Fitting an antibody to the co-chaperonin GroES

How does a binder grip a surface where charged side chains, exposed backbone and small hydrophobic patches lie side by side? Charged and polar groups need partners to replace the water they lose, while nonpolar groups need a close fit. This is the problem posed by a site on GroES from Peptoniphilaceae.

The target sequence is: MNLKPLEDKLVIKKIEKEETTKSGIVLPSSAKEESNMAEVIAIGKGILDDEKKKDEIQVGDKIIFSKYAGSELEVEDEKFTIIKFSDILAVIK

The starting antibody Fv is: VH: QVQLVQSGAEVRKPGASVKVSCKASGDGFSSSYISWVRQAPGQGLEWMGGIMPKFDFANYAQAFQGRVTITANESTSTAYMELSSLRSEDTAIYYCARWDRKVGAAAYWGAGTLVTVSS VL: DIQMTQSPSTLSASIGDRVTITCRASEGISDRLAWYQQKPGKAPKLLIYKASSLLSGAPSRFSGSGSGTDFTLTISSLQPDDFATYYCQQGVSLPLTFGGGTKLEIK

H: and L: mark the antibody's heavy and light chains, and unprefixed residues belong to the target. Numbering is sequential along each chain. All structures here come from modelling, and effects on binding are forecast from them, not measured. Each candidate makes one substitution in the working design, the best so far, and is compared with it.

What does H:Tyr33→Trp do in CDR-H1, where the tyrosine rests against Gly60? The predicted effect is positive, and the substitution is kept. Tryptophan touches Val59 as well as Gly60, so its broader ring probably covers more of the backbone that glycine leaves exposed.

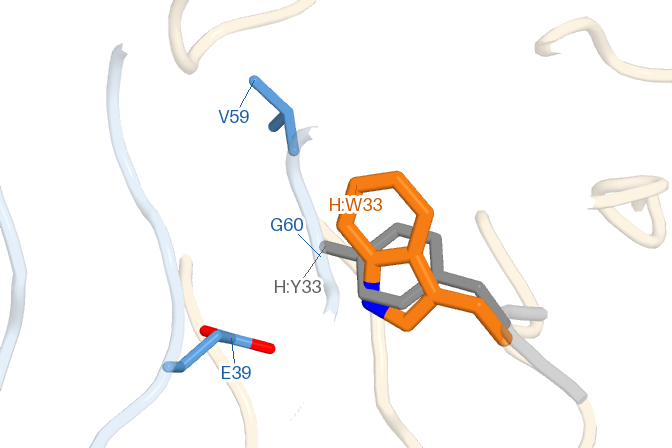
H:Tyr33→Trp beside Glu39, Val59 and Gly60, with the old side chain gray, the new one orange and target residues blue. The close-ups each come from a single predicted structure, whose polar contacts are dashed; the description keeps to bonds found in a majority of the models.

In CDR-H3, H:Trp99 hydrogen-bonds to Gln58. How does H:Trp99→Arg compare? It scores above the working design and is carried forward. Arginine bonds to and lies against Gln58, hydrogen-bonds to the Val59 backbone and forms a salt bridge with Asp61. A long, positive side chain with several hydrogen-bond donors seems to suit this cluster, even though H:Met52 loses contact with Lys62.

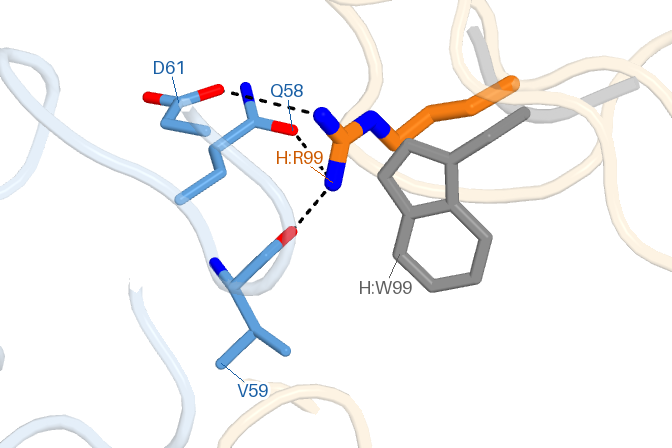
H:Trp99→Arg with Gln58, Val59 and Asp61.

What follows from L:Val92→Glu in CDR-L3, where valine touches Leu48 and pairs backbone to backbone with Ile43? This candidate scores far below the working design. No reliable bound arrangement emerges, so any explanation is tentative, but a charge may be costly to bury beside leucine and could disturb the backbone pairing.

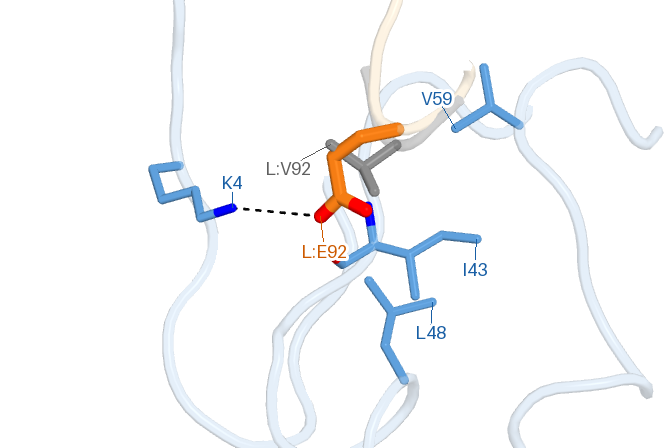
L:Val92→Glu with Lys4, Ile43, Leu48 and Val59.

The ring of H:Phe57 in CDR-H2 lies against Lys13, Ile15 and Glu39. What is expected of H:Phe57→Ser? A stronger binder is predicted, and serine joins the working design. It makes no lasting contact with the target, so new interactions do not explain the gain. Perhaps the ring was keeping water from the charged groups around it.

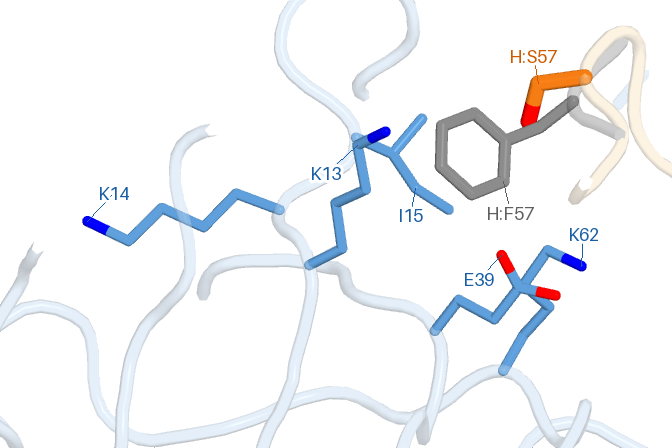
H:Phe57→Ser near Lys13, Ile15, Glu39 and Lys62.

How does L:Ser30→Tyr fare in CDR-L1, where serine touches Leu48 and hydrogen-bonds to Asp49? The predicted effect is negative, so serine stays. Tyrosine leans on both helix residues but loses the hydrogen bond, which suggests that a well-placed hydroxyl is worth more here than added surface.

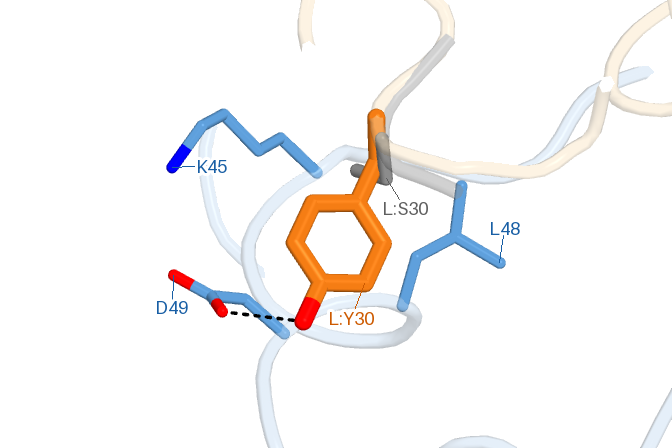
L:Ser30→Tyr with Lys45, Leu48 and Asp49.

In the working design, H:Asn59 of CDR-H2 only grazes Glu39 and Ile41. What does H:Asn59→Lys bring? The candidate is expected to be a weaker binder and is set aside. Lysine gains a salt bridge with Glu39 and presses against Lys13 and Ile41. Approaching the positive Lys13 and shedding water may cost more than the bridge repays.

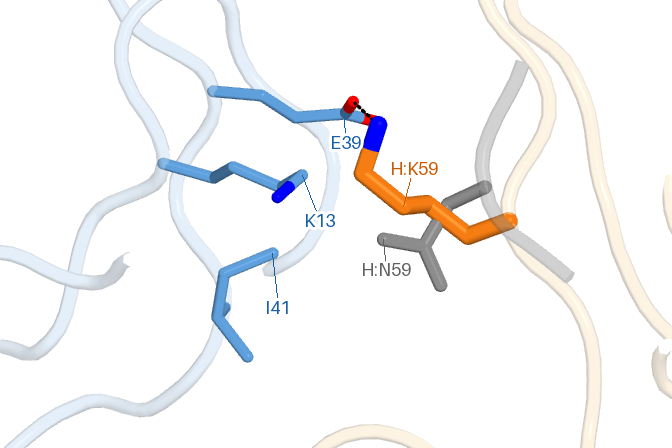
H:Asn59→Lys with Lys13, Glu39 and Ile41.

What about L:Val92→Ala, at the valine that meets Leu48 and the Ile43 backbone? The prediction is essentially unchanged, and valine remains. Alanine preserves the backbone hydrogen bond while giving up Leu48. That side-chain contact thus appears dispensable, and the earlier penalty for glutamate more likely came from its charge or size.

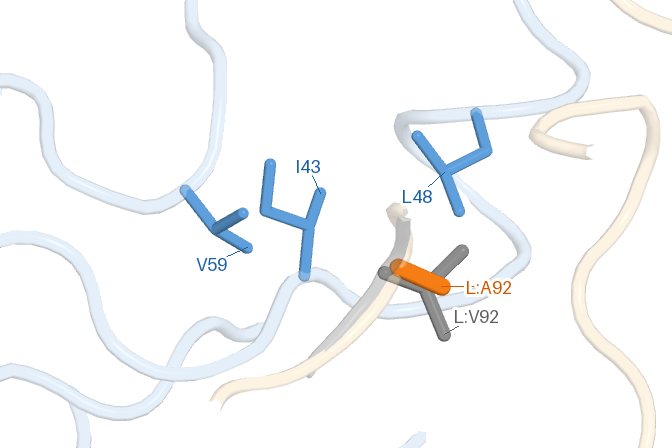
L:Val92→Ala with Ile43, Leu48 and Val59.

H:Arg99 engages Gln58, the Val59 backbone and Asp61. Where does H:Arg99→Glu leave the design? It scores far below the arginine version. Glutamate merely brushes Gln58 and Val59, and H:Arg101 loses its backbone bond to Gln58, although H:Met52 regains Lys62. A carboxylate cannot donate arginine's hydrogen bonds and is probably repelled by Asp61.

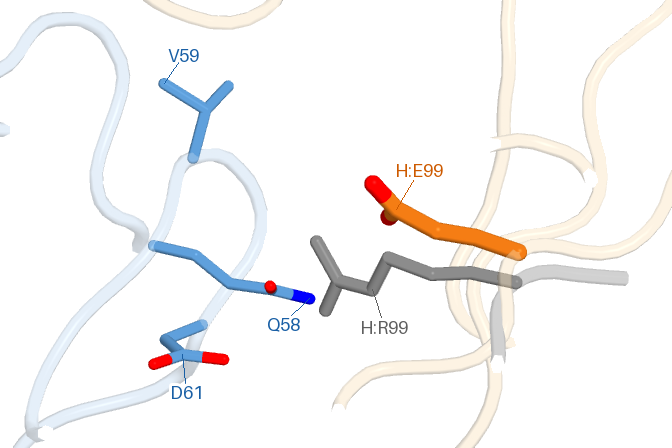
H:Arg99→Glu with Gln58, Val59 and Asp61.

How does the interface respond to L:Ser93→Ala, where the CDR-L3 serine sits against Ala42? The predicted effect is neutral, and the working design stands. Alanine makes the same contact, so the hydroxyl seems to contribute little.

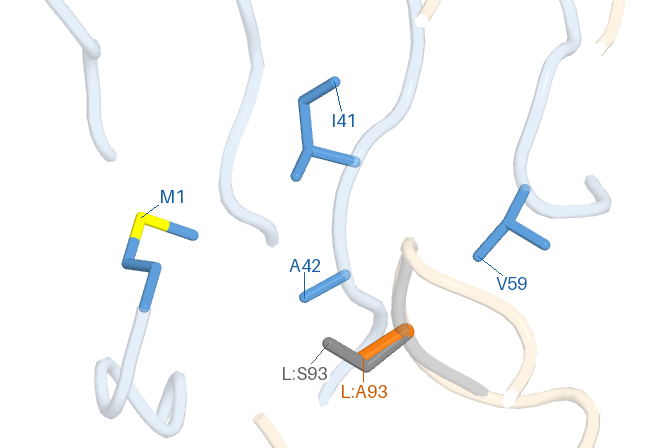
L:Ser93→Ala with Met1, Ile41, Ala42 and Val59.

And if the same serine beside Ala42 is lengthened, with L:Ser93→Gln? This candidate scores about level with the working design and is not adopted. Glutamine keeps Ala42, touches Met1 and hydrogen-bonds to the backbones of Met1 and Leu3, while L:Glu27 loses contact with Lys4. The gains and the loss may cancel, or bonds to a possibly mobile chain end may be worth little.

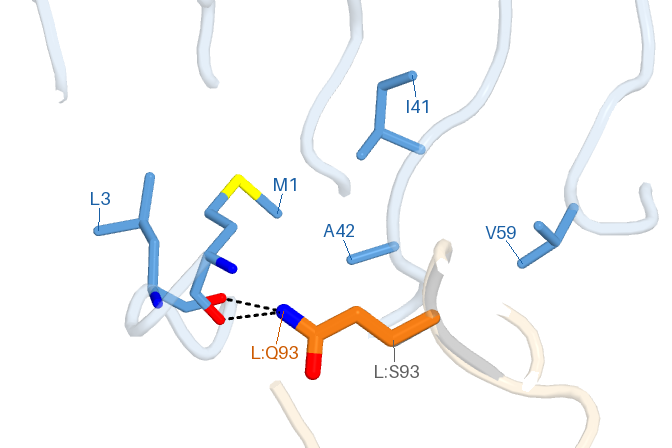
L:Ser93→Gln with Met1, Leu3, Ile41 and Ala42.

In CDR-H2, H:Phe55 nestles against Met37, Lys62 and Ile92. What is the effect of H:Phe55→Asp? Predicted binding weakens, so phenylalanine stays. Aspartate still touches Lys62, but gives up both hydrophobic partners and brings its negative charge near Glu39. Unlike the ring at H:57, this one appears to occupy a useful nonpolar patch.

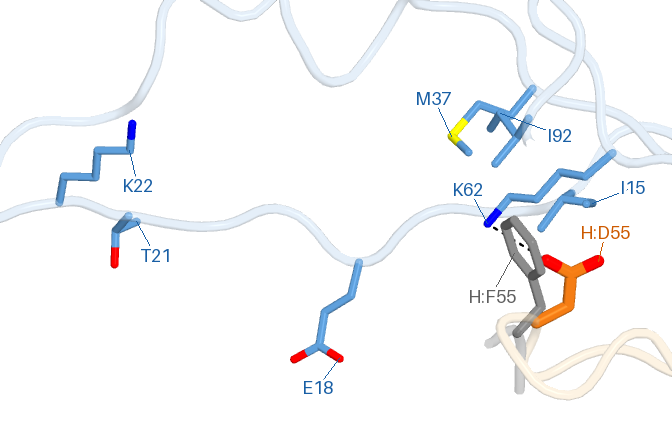
H:Phe55→Asp near Met37, Glu18, Lys62 and Ile92.

H:Arg101 in CDR-H3 hydrogen-bonds to the Glu56 backbone, holds Gln58 through its own backbone and forms a salt bridge with Asp61, but lies near the positive Lys93. How does H:Arg101→Tyr compare? The two score about the same, and arginine is retained. Tyrosine keeps the hold on Gln58 and hydrogen-bonds to Asp61 and Lys93. Turning a repulsion into a bond plausibly offsets the loss of the salt bridge and the Glu56 bond.

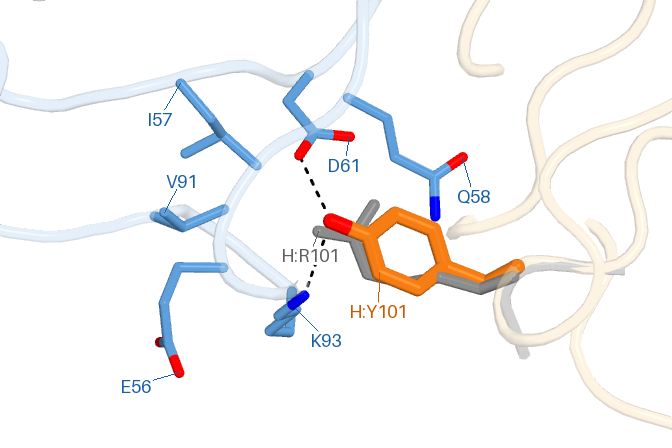
H:Arg101→Tyr with Glu56, Gln58, Asp61 and Lys93.

What happens with H:Arg99→Gln, which puts a neutral amide in place of the arginine bound to Gln58, Val59 and Asp61? The predicted effect is negative. Glutamine keeps only the Gln58 hydrogen bond, and H:Met52 returns to Lys62. That one bond apparently cannot stand in for arginine's full network.

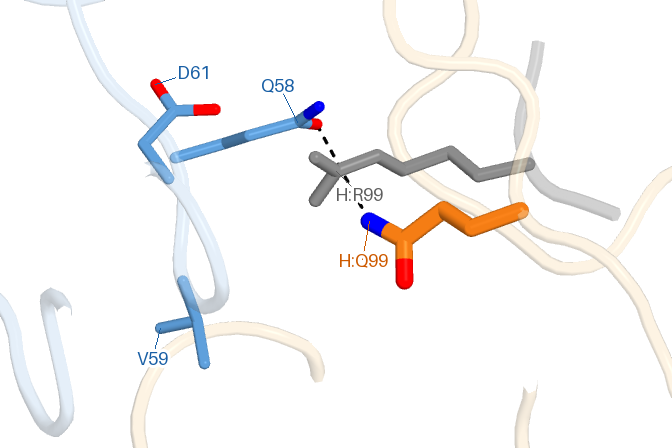
H:Arg99→Gln with Gln58, Val59 and Asp61.

How does H:Arg99→Ser, a much shorter replacement facing the same three residues, turn out? It is expected to be a far weaker binder. Serine has no persistent target contact, and H:Lys54 loses its bond to the Lys93 backbone, though H:Met52 and H:Arg101 gain packing against Lys62 and Asp61, respectively. Since serine is neutral, a large penalty at this position does not seem to require repulsion, and failing to reach the cluster may be enough.

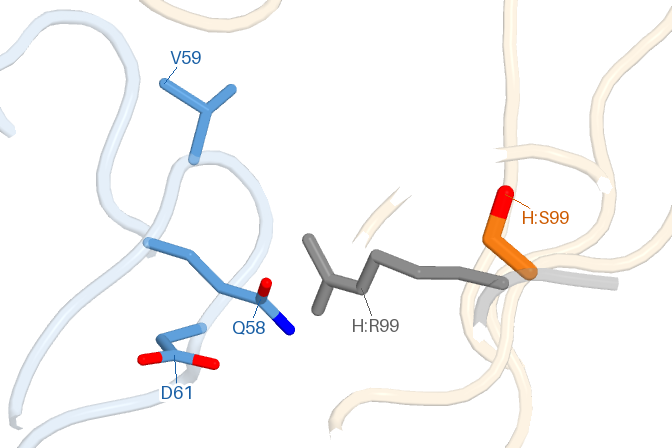
H:Arg99→Ser with Gln58, Val59 and Asp61.

L:Leu96 in CDR-L3 makes only glancing contact with Val59. What comes of L:Leu96→Phe? The candidate scores below the working design, and leucine stays. The ring does settle against Val59, but H:Arg101 loses its bond to the Glu56 backbone. The extra bulk may displace the neighboring heavy-chain loop.

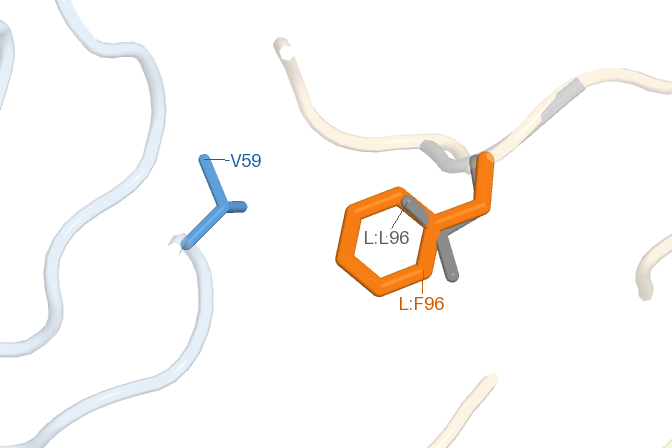
L:Leu96→Phe with Val59.

What does H:Ser31→Ala do in CDR-H1, where serine just skims Lys93? There is no appreciable predicted change, so serine is retained. Alanine's contact is equally faint, as would fit a position at the rim of the interface.

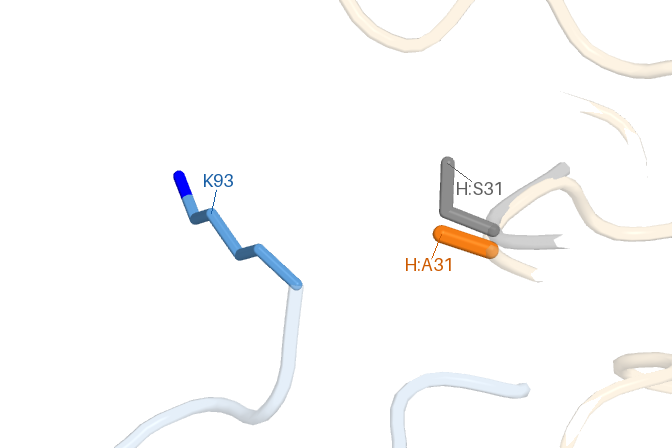
H:Ser31→Ala with Lys93.

The best design overall carries H:Tyr33→Trp, H:Trp99→Arg and H:Phe57→Ser. It scores far above the starting antibody and its interface is modelled with confidence. In this final model H:Trp33 still covers Gly60, but its contact with Val59 is no longer seen.

The final sequence is: VH: QVQLVQSGAEVRKPGASVKVSCKASGDGFSSSWISWVRQAPGQGLEWMGGIMPKFDSANYAQAFQGRVTITANESTSTAYMELSSLRSEDTAIYYCARRDRKVGAAAYWGAGTLVTVSS VL: DIQMTQSPSTLSASIGDRVTITCRASEGISDRLAWYQQKPGKAPKLLIYKASSLLSGAPSRFSGSGSGTDFTLTISSLQPDDFATYYCQQGVSLPLTFGGGTKLEIK

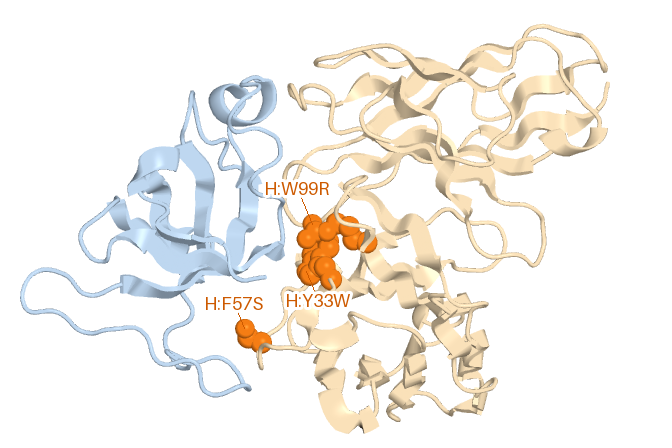
The whole final complex, with the target pale blue, the binder pale orange and side chains that differ from the start as orange spheres.

What, then, does this target want? Above all, the predictions favor arginine at H:99, long enough to reach Gln58, the Val59 backbone and Asp61 together. They also favor a broad aromatic ring at H:33 over Gly60, phenylalanine at H:55 against Met37 and Ile92, serine at H:57, and a small hydrogen-bond donor at L:30 for Asp49. CDR-L3 pairs with the target's backbone through L:92 at Ile43 and L:94 at Ile41, and either valine or alanine suits L:92. There is latitude at H:31 and L:93, and H:101 accepts arginine or tyrosine.

The predictions disfavor acidic residues at H:55, H:99 and L:92, shorter side chains at H:99, lysine at H:59, and aromatic bulk at H:57, L:30 and L:96. An added contact appears to help only when it suits its surroundings and costs no more than it gains.